# Minibinder mutations against an ArsR-type helix-turn-helix protein

The site on this target mixes exposed hydrophobic side chains with small polar ones and several lysines and arginines, spread across helices, strands and a flexible-looking loop. A binder has to cover the nonpolar surface while leaving the polar and charged groups with suitable partners. The target is an HTH ArsR-type domain-containing protein from Candidatus Woesearchaeota, and the binder is a 94-residue miniprotein. Every structure and binding outcome here comes from computation, with no experimental measurement.

Target sequence: MEIEPLISGSKWSMIHLLSEKSRSPTELAEKTGTSIANISQQLRLLEVAGIVKKERCGSREKGKPHMLFSLNGDTAYIAAICSGFSEKKMIPADAHHQAVLRIWMLTSPEMHLSLERFYLEAEKILGVSSIAANPDSKKIMVIAKDKDSEKKVSEIKTDLEVTVAGEKQAGRMPAGYACIYSR

Starting binder: SKIDDLDLSQEPDGTAVVSIYTDDGDEKTIRQKLTSAAAVRAFLASLKEQAKAKGFTEKQAADVVAIVKVRLDPDGNDNSDDPFVRYVRKLLEQ

Modelled complex:
């Protein structure tokens, strides 16, 4: 099955809405300004392709049972267009690969290699609970569970500016930071 | 209330099972044996009245028909991986 038609146009709008939370077909039709017939077809295409799943609510929200759609796991579609290497594939995106993909999506490509190297060391530290990056300032913020983890993070060799904080010291994410990883 | 979803399937004997769900939790089922192109055409022609006989409003029944027709339409985004669509299209080729 060709994947590109499944992730283009109004289907992308639905995928984005479903990435935020489970939603009913009626809600998707309202939010996208699309007919229920088109939404139903698009959801069925995505379901057959394994991109979404549906569930009947076992307990009523607001006293109503209804049909909710959600993403069927975390996946990435990758198309490589390189000299001597062209591949396209839908793959499962575990937490590690999601972090790498989030790094690649940052608007500062010059930061990608340094941030990947930092992340590969940081993910080995079990006490690291989250990593965020600011592509404009080229800064990294790491939240760690304990002082041993904070120390291990501070010992990672990198050319990036890294701030490490404990979970009790952490406030809300500062402006301009995007989440790369959370555990 | 609005039509939320349809499940479309066929049993081994060729019976189409149309399960219709509303956004307020109503569920109704339409069953019709589809074993020929003529049976499929009769099904599509009568589907709106069958839905109304199940207690759906004119608007709800129209939405049921629109959903089924869009799923069976070979133009645009093709549902050829859907077993029900494959079965019905095979019958229509007779």
């Amino acid at each position: 099955m060709e994947i590109e038609p499944l992730i283009s146009g109004s289907k992308w709008s639905m995928i984005h809405l479903l990435s935020e939370k489970s939603r009913s077909p009626t809600e998707l039709a309202e939010k996208t300004g699309t007919s229920i017939a088109n939404i139903s077809q698009q959801l069925r295409l995505l379901e057959v392709a394994g991109i979404v799943k549906k569930e009947r609510c076992g307990s009523r929200e607001k006293g109503k049972p209804h049909m909710l759609f959600s993403l069927n796991g975390d996946t990435a579609y990758i198309a490589a267009i390189c000299s001597g290497f062209s591949e396209k594939k839908m793959i499962p995106a575990d937490a590690h690969h999601q972090a790498v993909l989030r790094i690649w999506m940052l608007t500062s490509p010059e930061m990608h290699l340094s941030l990947e190297r930092f992340y590969l060391e940081a993910e080995k530290i079990l006490g690291v609970s989250s990593i965020a990056a600011n592509p404009d300032s080229k800064k990294i913020m790491v939240i760690a569970k304990d002082k041993d983890s904070e120390k291990k993070v501070s010992e990672i060799k990198t050319d990036l500016e890294v701030t490490v904080a404990g979970e009790k010291q952490a406030g809300r994410m500062p402006a301009g930071y995007a989440c790369i990883y959370s555990r | 209330s609005k039509i939320d979803d349809l499940d479309l399937s066929q049993e081994p004997d060729g019976t189409a099972v149309v399960s219709i769900y509303t956004d307020d939790g109503d569920e109704k089922t339409i069953r019709q044996k589809l074993t020929s192109a003529a049976a499929v055409r009769a099904f599509l022609a009568s589907l709106k009245e069958q839905a109304k006989a199940k207690g759906f409003t004119e608007k709800q029944a129209a939405d049921v028909v629109a959903i089924v027709k869009v799923r069976l339409d070979p133009d645009g985004n093709d549902n050829s991986d859907d077993p029900f669509v494959r079965y019905v299209r095979k019958l229509l080729e007779q």

The starting binder meets the target mainly through its first strand, its second helix and the loop after that helix. Each mutant is compared with the parent sequence, meaning the best design up to that point.

## Val70Ser

Val70Ser, in the binder's second helix, is predicted to be advantageous. Valine rests against target Gln41, whereas serine touches target Ala37 and forms a hydrogen bond with Gln41 that involves the backbone. A polar residue may suit this spot better than a branched hydrophobic one. Binder Gly25 and Asn79 lose contacts, but the mutant becomes the parent sequence.

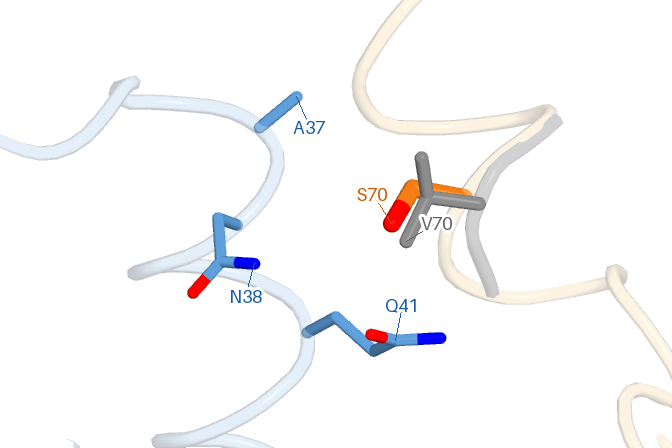
Val70Ser beside target Ala37, Asn38 and Gln41, with the old side chain in gray, the new one in orange and target residues in blue. Throughout, dashed lines are the polar contacts of just the one model drawn; the text goes by what most predictions agree on, which may be fewer bonds.

## Ile67Tyr

Ile67Tyr is predicted to be severely damaging. Isoleucine, also in the second helix, lies against target Ile36, Ala37 and Ser40, while the mutant cannot be placed reliably on the target. The larger ring may not fit among its present neighbors. The parent sequence is kept.

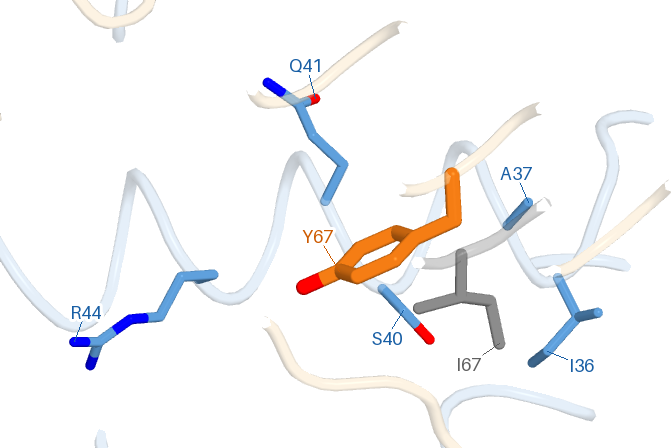
Ile67Tyr with target Ile36, Ala37, Ser40, Gln41 and Arg44.

## Asp5Phe and Ile67Tyr

With Asp5Phe and Ile67Tyr together, predicted binding is essentially unchanged. In the first strand, position 5 trades a salt bridge with target Lys54 for contact with target Pro25, Ser40, Met67 and Phe69. The binder shifts, and its Tyr67 meets target Ala37, Ser40 and Gln41. Since tyrosine alone is damaging, phenylalanine appears to compensate for it. Neither mutation is adopted here.

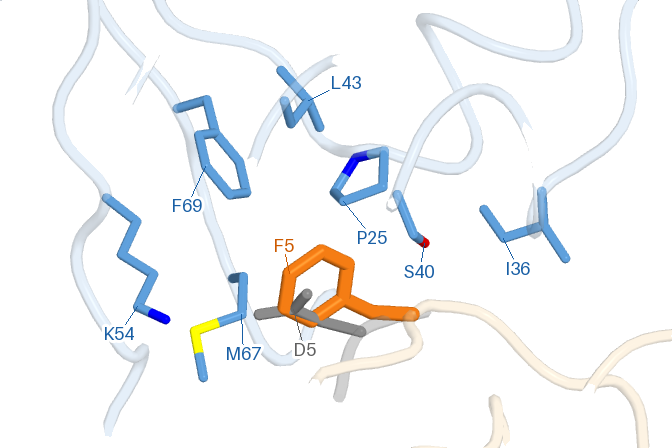
Asp5Phe among target residues including Pro25, Ser40, Lys54, Met67 and Phe69.

## Asp24Tyr and Asp82Tyr

The Asp24Tyr and Asp82Tyr mutant is predicted to bind much more weakly. Binder Asp24 only grazes the target loop from Glu61 to Lys64, but Asp82 forms a salt bridge with target Arg44 that tyrosine cannot reproduce. That loss is a plausible cause, although the mutations are not separated and the mutant has no dependable bound model. Both are dropped.

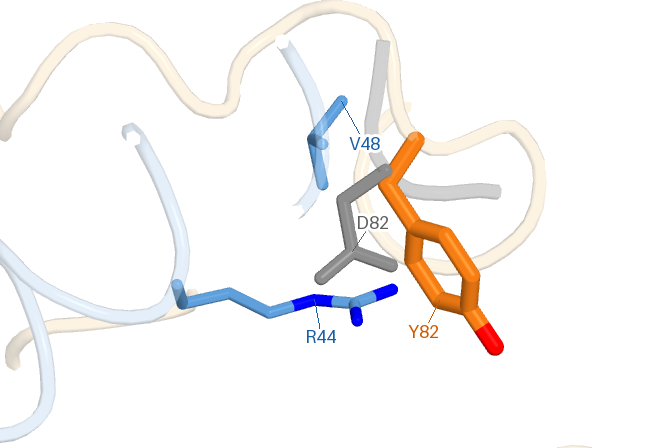
Asp82Tyr near target Arg44 and Val48, with the mutant overlaid on the earlier design's pose.

## Ile67Tyr and Arg71Ile

Combining Ile67Tyr with Arg71Ile is predicted to stabilize the complex. Binder Tyr67 reaches target Ala37, Ser40 and Gln41. One helical turn along, Ile71 gives up the arginine's hydrogen bond to target Ser40 but stays against target Arg44. The binder repositions, and its Leu8 gains a backbone hydrogen bond to Arg44.

Arg71Ile evidently makes the tyrosine acceptable, perhaps by freeing space and removing a positive charge beside Arg44. Both mutations enter the parent sequence.

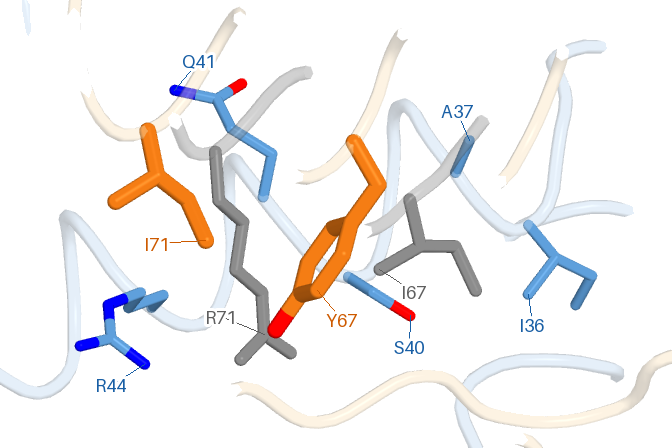
Ile67Tyr and Arg71Ile with target Ile36, Ala37, Ser40, Gln41 and Arg44.

## Tyr21Trp and Ser70Val

Predicted binding is sharply reduced by Tyr21Trp with Ser70Val. In the second strand, tryptophan still touches target His66 but loses the tyrosine's hydrogen bond to it. Valine contacts target Gln41 as serine does, and binder Pro74 and Asn77 leave target Leu45. Either mutation could contribute, and neither is retained.

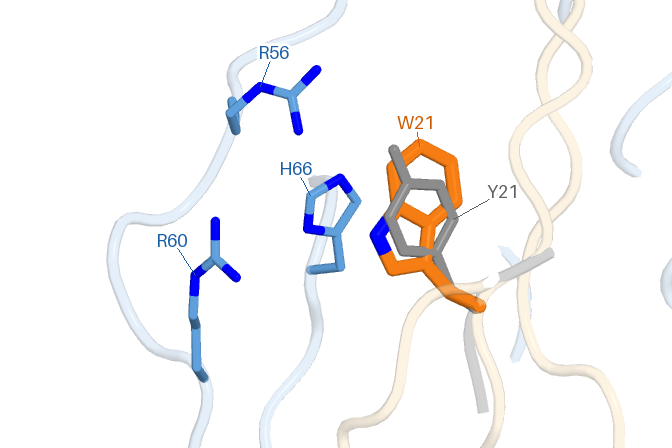
Tyr21Trp near target Arg56, Arg60 and His66.

## Ser70Lys

Ser70Lys is predicted to be tolerated, with no clear gain. Lysine lies against target Gln41 just as serine does, suggesting that this position accepts polar side chains of quite different lengths. The parent sequence keeps serine.

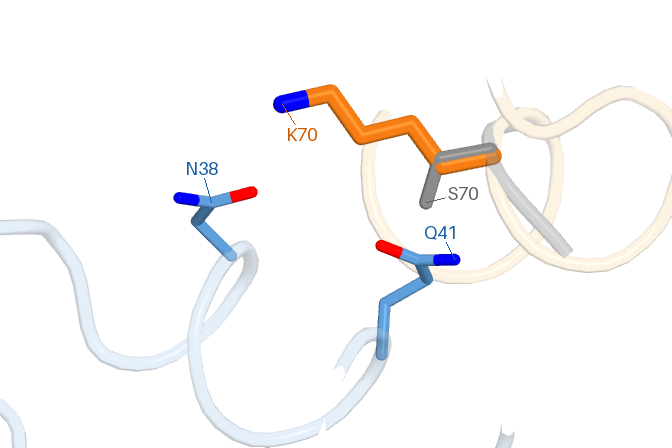
Ser70Lys beside target Asn38 and Gln41.

## Asp5Phe and Ser9Thr

The mutant carrying Asp5Phe and Ser9Thr is predicted to bind more tightly. In the current pose, binder Asp5 only brushes the target, whereas phenylalanine settles against target Pro25, Ser40, Met67 and Phe69. Along the same strand, binder Leu6 gains a backbone hydrogen bond to target Ser40, and Asp7 gains a salt bridge with target Arg44.

Neither residue at position 9 has a lasting target contact, so filling this largely hydrophobic patch is the likelier explanation, though the pair does not prove it. Both mutations are carried forward.

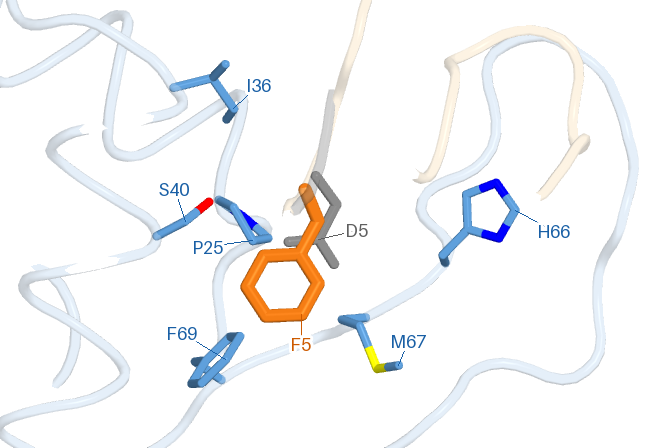
Asp5Phe among target Pro25, Ile36, Ser40, His66, Met67 and Phe69.

## Tyr67Asn and Asn77Gln

Tyr67Asn with Asn77Gln is predicted to destabilize the complex greatly. In the parent sequence, Tyr67 covers target Ser40 and Gln41, while the loop residue Asn77 hydrogen-bonds to target Lys11 and touches target Leu45. Shrinking one side chain and lengthening the other could disturb both regions, but the mutant's placement is too uncertain to tell. It is set aside.

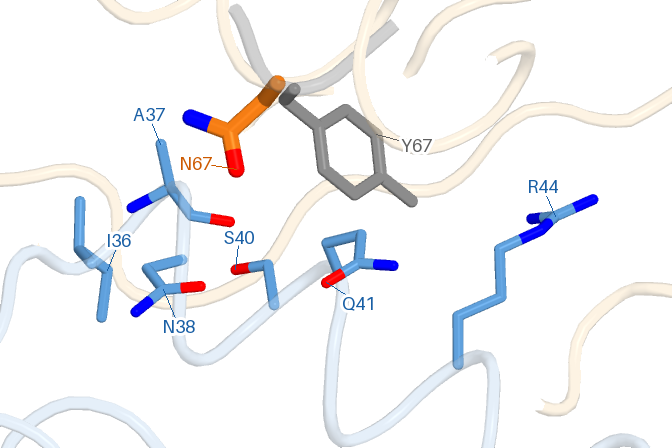
Tyr67Asn, overlaid on the earlier design's pose, near target residues including Ala37, Ser40 and Gln41.

## Phe5Val

Phe5Val is predicted to be highly damaging. Valine keeps contact with target Pro25 and Met67 but no longer reaches Ser40 or Phe69. The polar links from binder Leu6 to target Ser40, Asp7 to target Arg44 and Asn77 to target Lys11 also disappear. Hydrophobicity without enough reach seems insufficient, and phenylalanine stays.

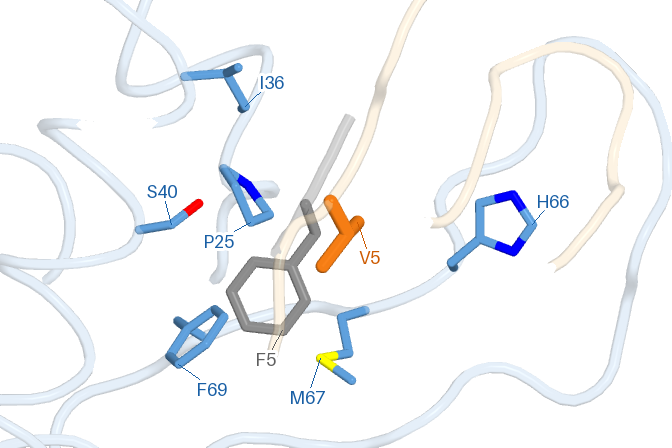
Phe5Val among target Pro25, Ile36, Ser40, His66, Met67 and Phe69.

## Phe5Leu and Asp78Ser

For Phe5Leu with Asp78Ser, predicted binding is greatly reduced. Leucine touches the same target residues as phenylalanine, and position 78 loses only glancing contacts, so the local contacts do not explain the size of the drop. Elsewhere, binder Thr22, Glu27 and Asn77 lose polar links to target His66, Arg56 and Lys11, respectively. A flat ring may fit better, but the effect of Ser78 is not isolated. Both mutations are discarded.

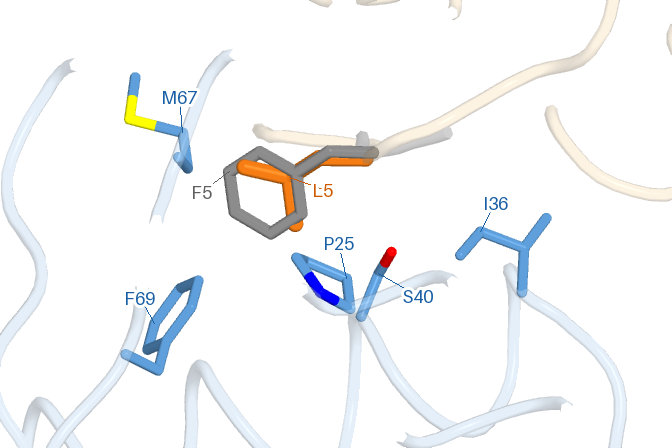
Phe5Leu with target Pro25, Ile36, Ser40, Met67 and Phe69.

## Phe5Asn

The Phe5Asn mutant is predicted to bind more weakly. Like valine, asparagine touches target Pro25 and Met67 but misses Ser40 and Phe69, and the salt bridge from binder Asp7 to target Arg44 is lost. This again suggests an underfilled patch, though the contacts do not establish why the penalty is milder than with valine. The parent sequence stands.

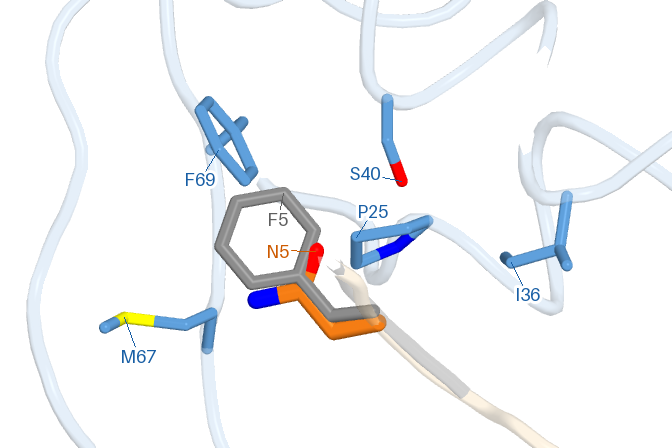
Phe5Asn with target Pro25, Ile36, Ser40, Met67 and Phe69.

## Asp4Ser

Asp4Ser leaves predicted binding about the same. Both side chains merely skim target Pro25, Thr26, Ile36 and His66, so the charge seems to contribute little in this pose. A backbone hydrogen bond to His66 appears at binder Gly25 as those at Thr22 and Asp26 vanish. Aspartate is retained.

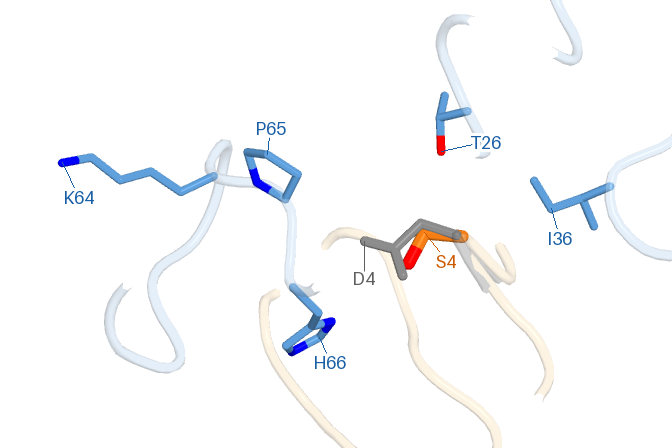
Asp4Ser near target Thr26, Ile36, Lys64, Pro65 and His66.

## Phe5His and Asn77Glu

Together, Phe5His and Asn77Glu are predicted to destabilize the complex substantially. Histidine reaches target Pro25, Met67 and Phe69 but not Ser40. Glutamate loses the asparagine's contacts with target Lys11 and Leu45, despite having a charge complementary to lysine. The smaller, more polar ring and the disengaged loop residue could each be responsible, and neither is kept.

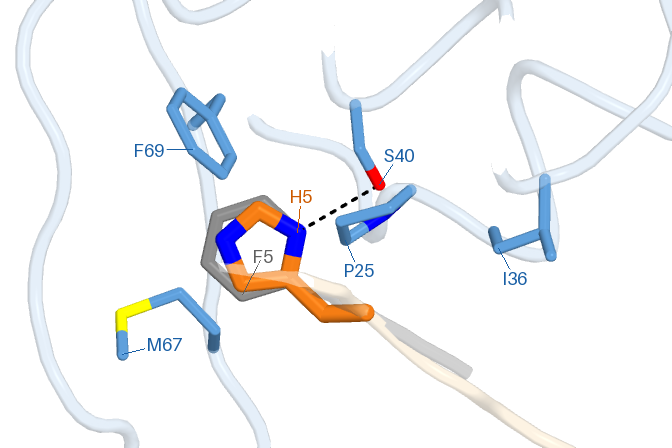
Phe5His with target Pro25, Ile36, Ser40, Met67 and Phe69.

## Gly25Pro

Gly25Pro, in the binder's third strand, is predicted to be neutral. Glycine has only fleeting contact with the target loop, while proline makes a backbone hydrogen bond to target Arg60. Binder Asp23 and Asp26 lose backbone hydrogen bonds to target Gly63 and His66, which may cancel any benefit. Glycine remains.

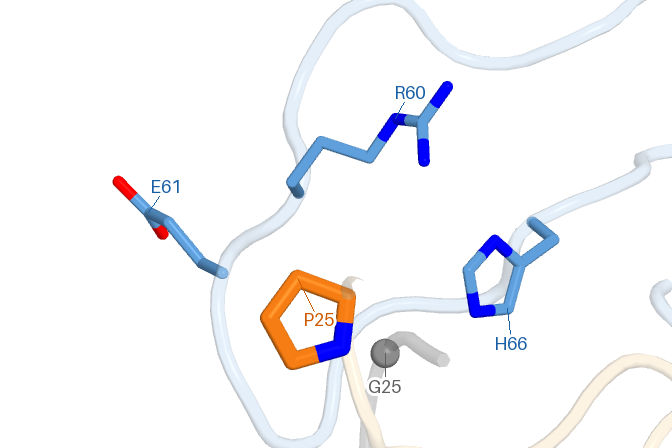
Gly25Pro near target Arg60, Glu61 and His66.

## Tyr67Asn and Ser70His

Tyr67Asn paired with Ser70His is predicted to be very damaging. Both parent residues touch target Gln41, with Tyr67 also covering Ser40, and no trustworthy bound arrangement emerges for the mutant. Both mutants containing Asn67 fare badly, which points toward loss of the ring, although each carries a second mutation. This pair is not adopted.

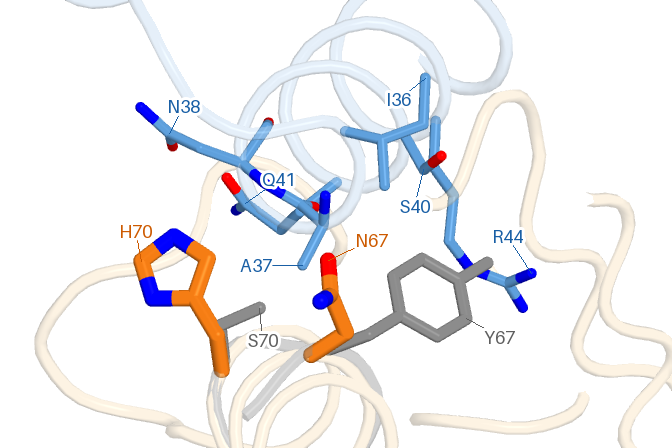
Tyr67Asn and Ser70His, overlaid on the earlier design's pose, near target residues including Ala37, Ser40 and Gln41.

## The resulting design

The best design overall carries Asp5Phe, Ser9Thr, Ile67Tyr, Val70Ser and Arg71Ile. It is predicted to bind much more tightly than the starting binder, and its interface is modelled with confidence.

Final binder: SKIDFLDLTQEPDGTAVVSIYTDDGDEKTIRQKLTSAAAVRAFLASLKEQAKAKGFTEKQAADVVAYVKSILDPDGNDNSDDPFVRYVRKLLEQ

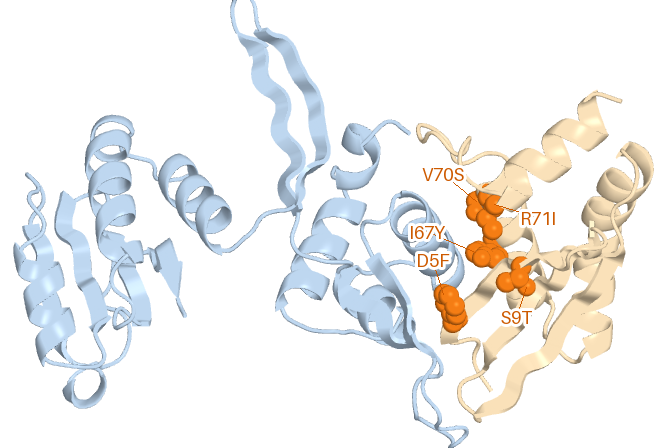
The whole final complex, with the target in pale blue, the binder in pale orange and side chains that differ from the start as orange spheres.

## What this target wants from a binder

The predictions favor a large hydrophobic ring at binder position 5, spanning target Pro25, Ser40, Met67 and Phe69. Valine and asparagine fall short there, and leucine and histidine fare poorly in the pairs tried.

On the binder's second helix, they favor Tyr67 together with Ile71, covering target Ser40, Gln41 and Arg44. Tyrosine introduced alone, with Arg71 still present, is best avoided. Position 70 appears to prefer a polar residue such as serine or lysine over valine.

Around these positions, the models support keeping binder Asp7 and Asp82 paired with target Arg44, Asn77 against target Lys11 and Leu45, and Tyr21 beside target Arg56 and His66. The evidence for these is less direct, coming from contacts or double mutants. The peripheral mutations Asp4Ser and Gly25Pro bring no predicted gain, so the priority is to fill the hydrophobic patch and match the neighboring helix residues to each other while preserving the surrounding polar contacts.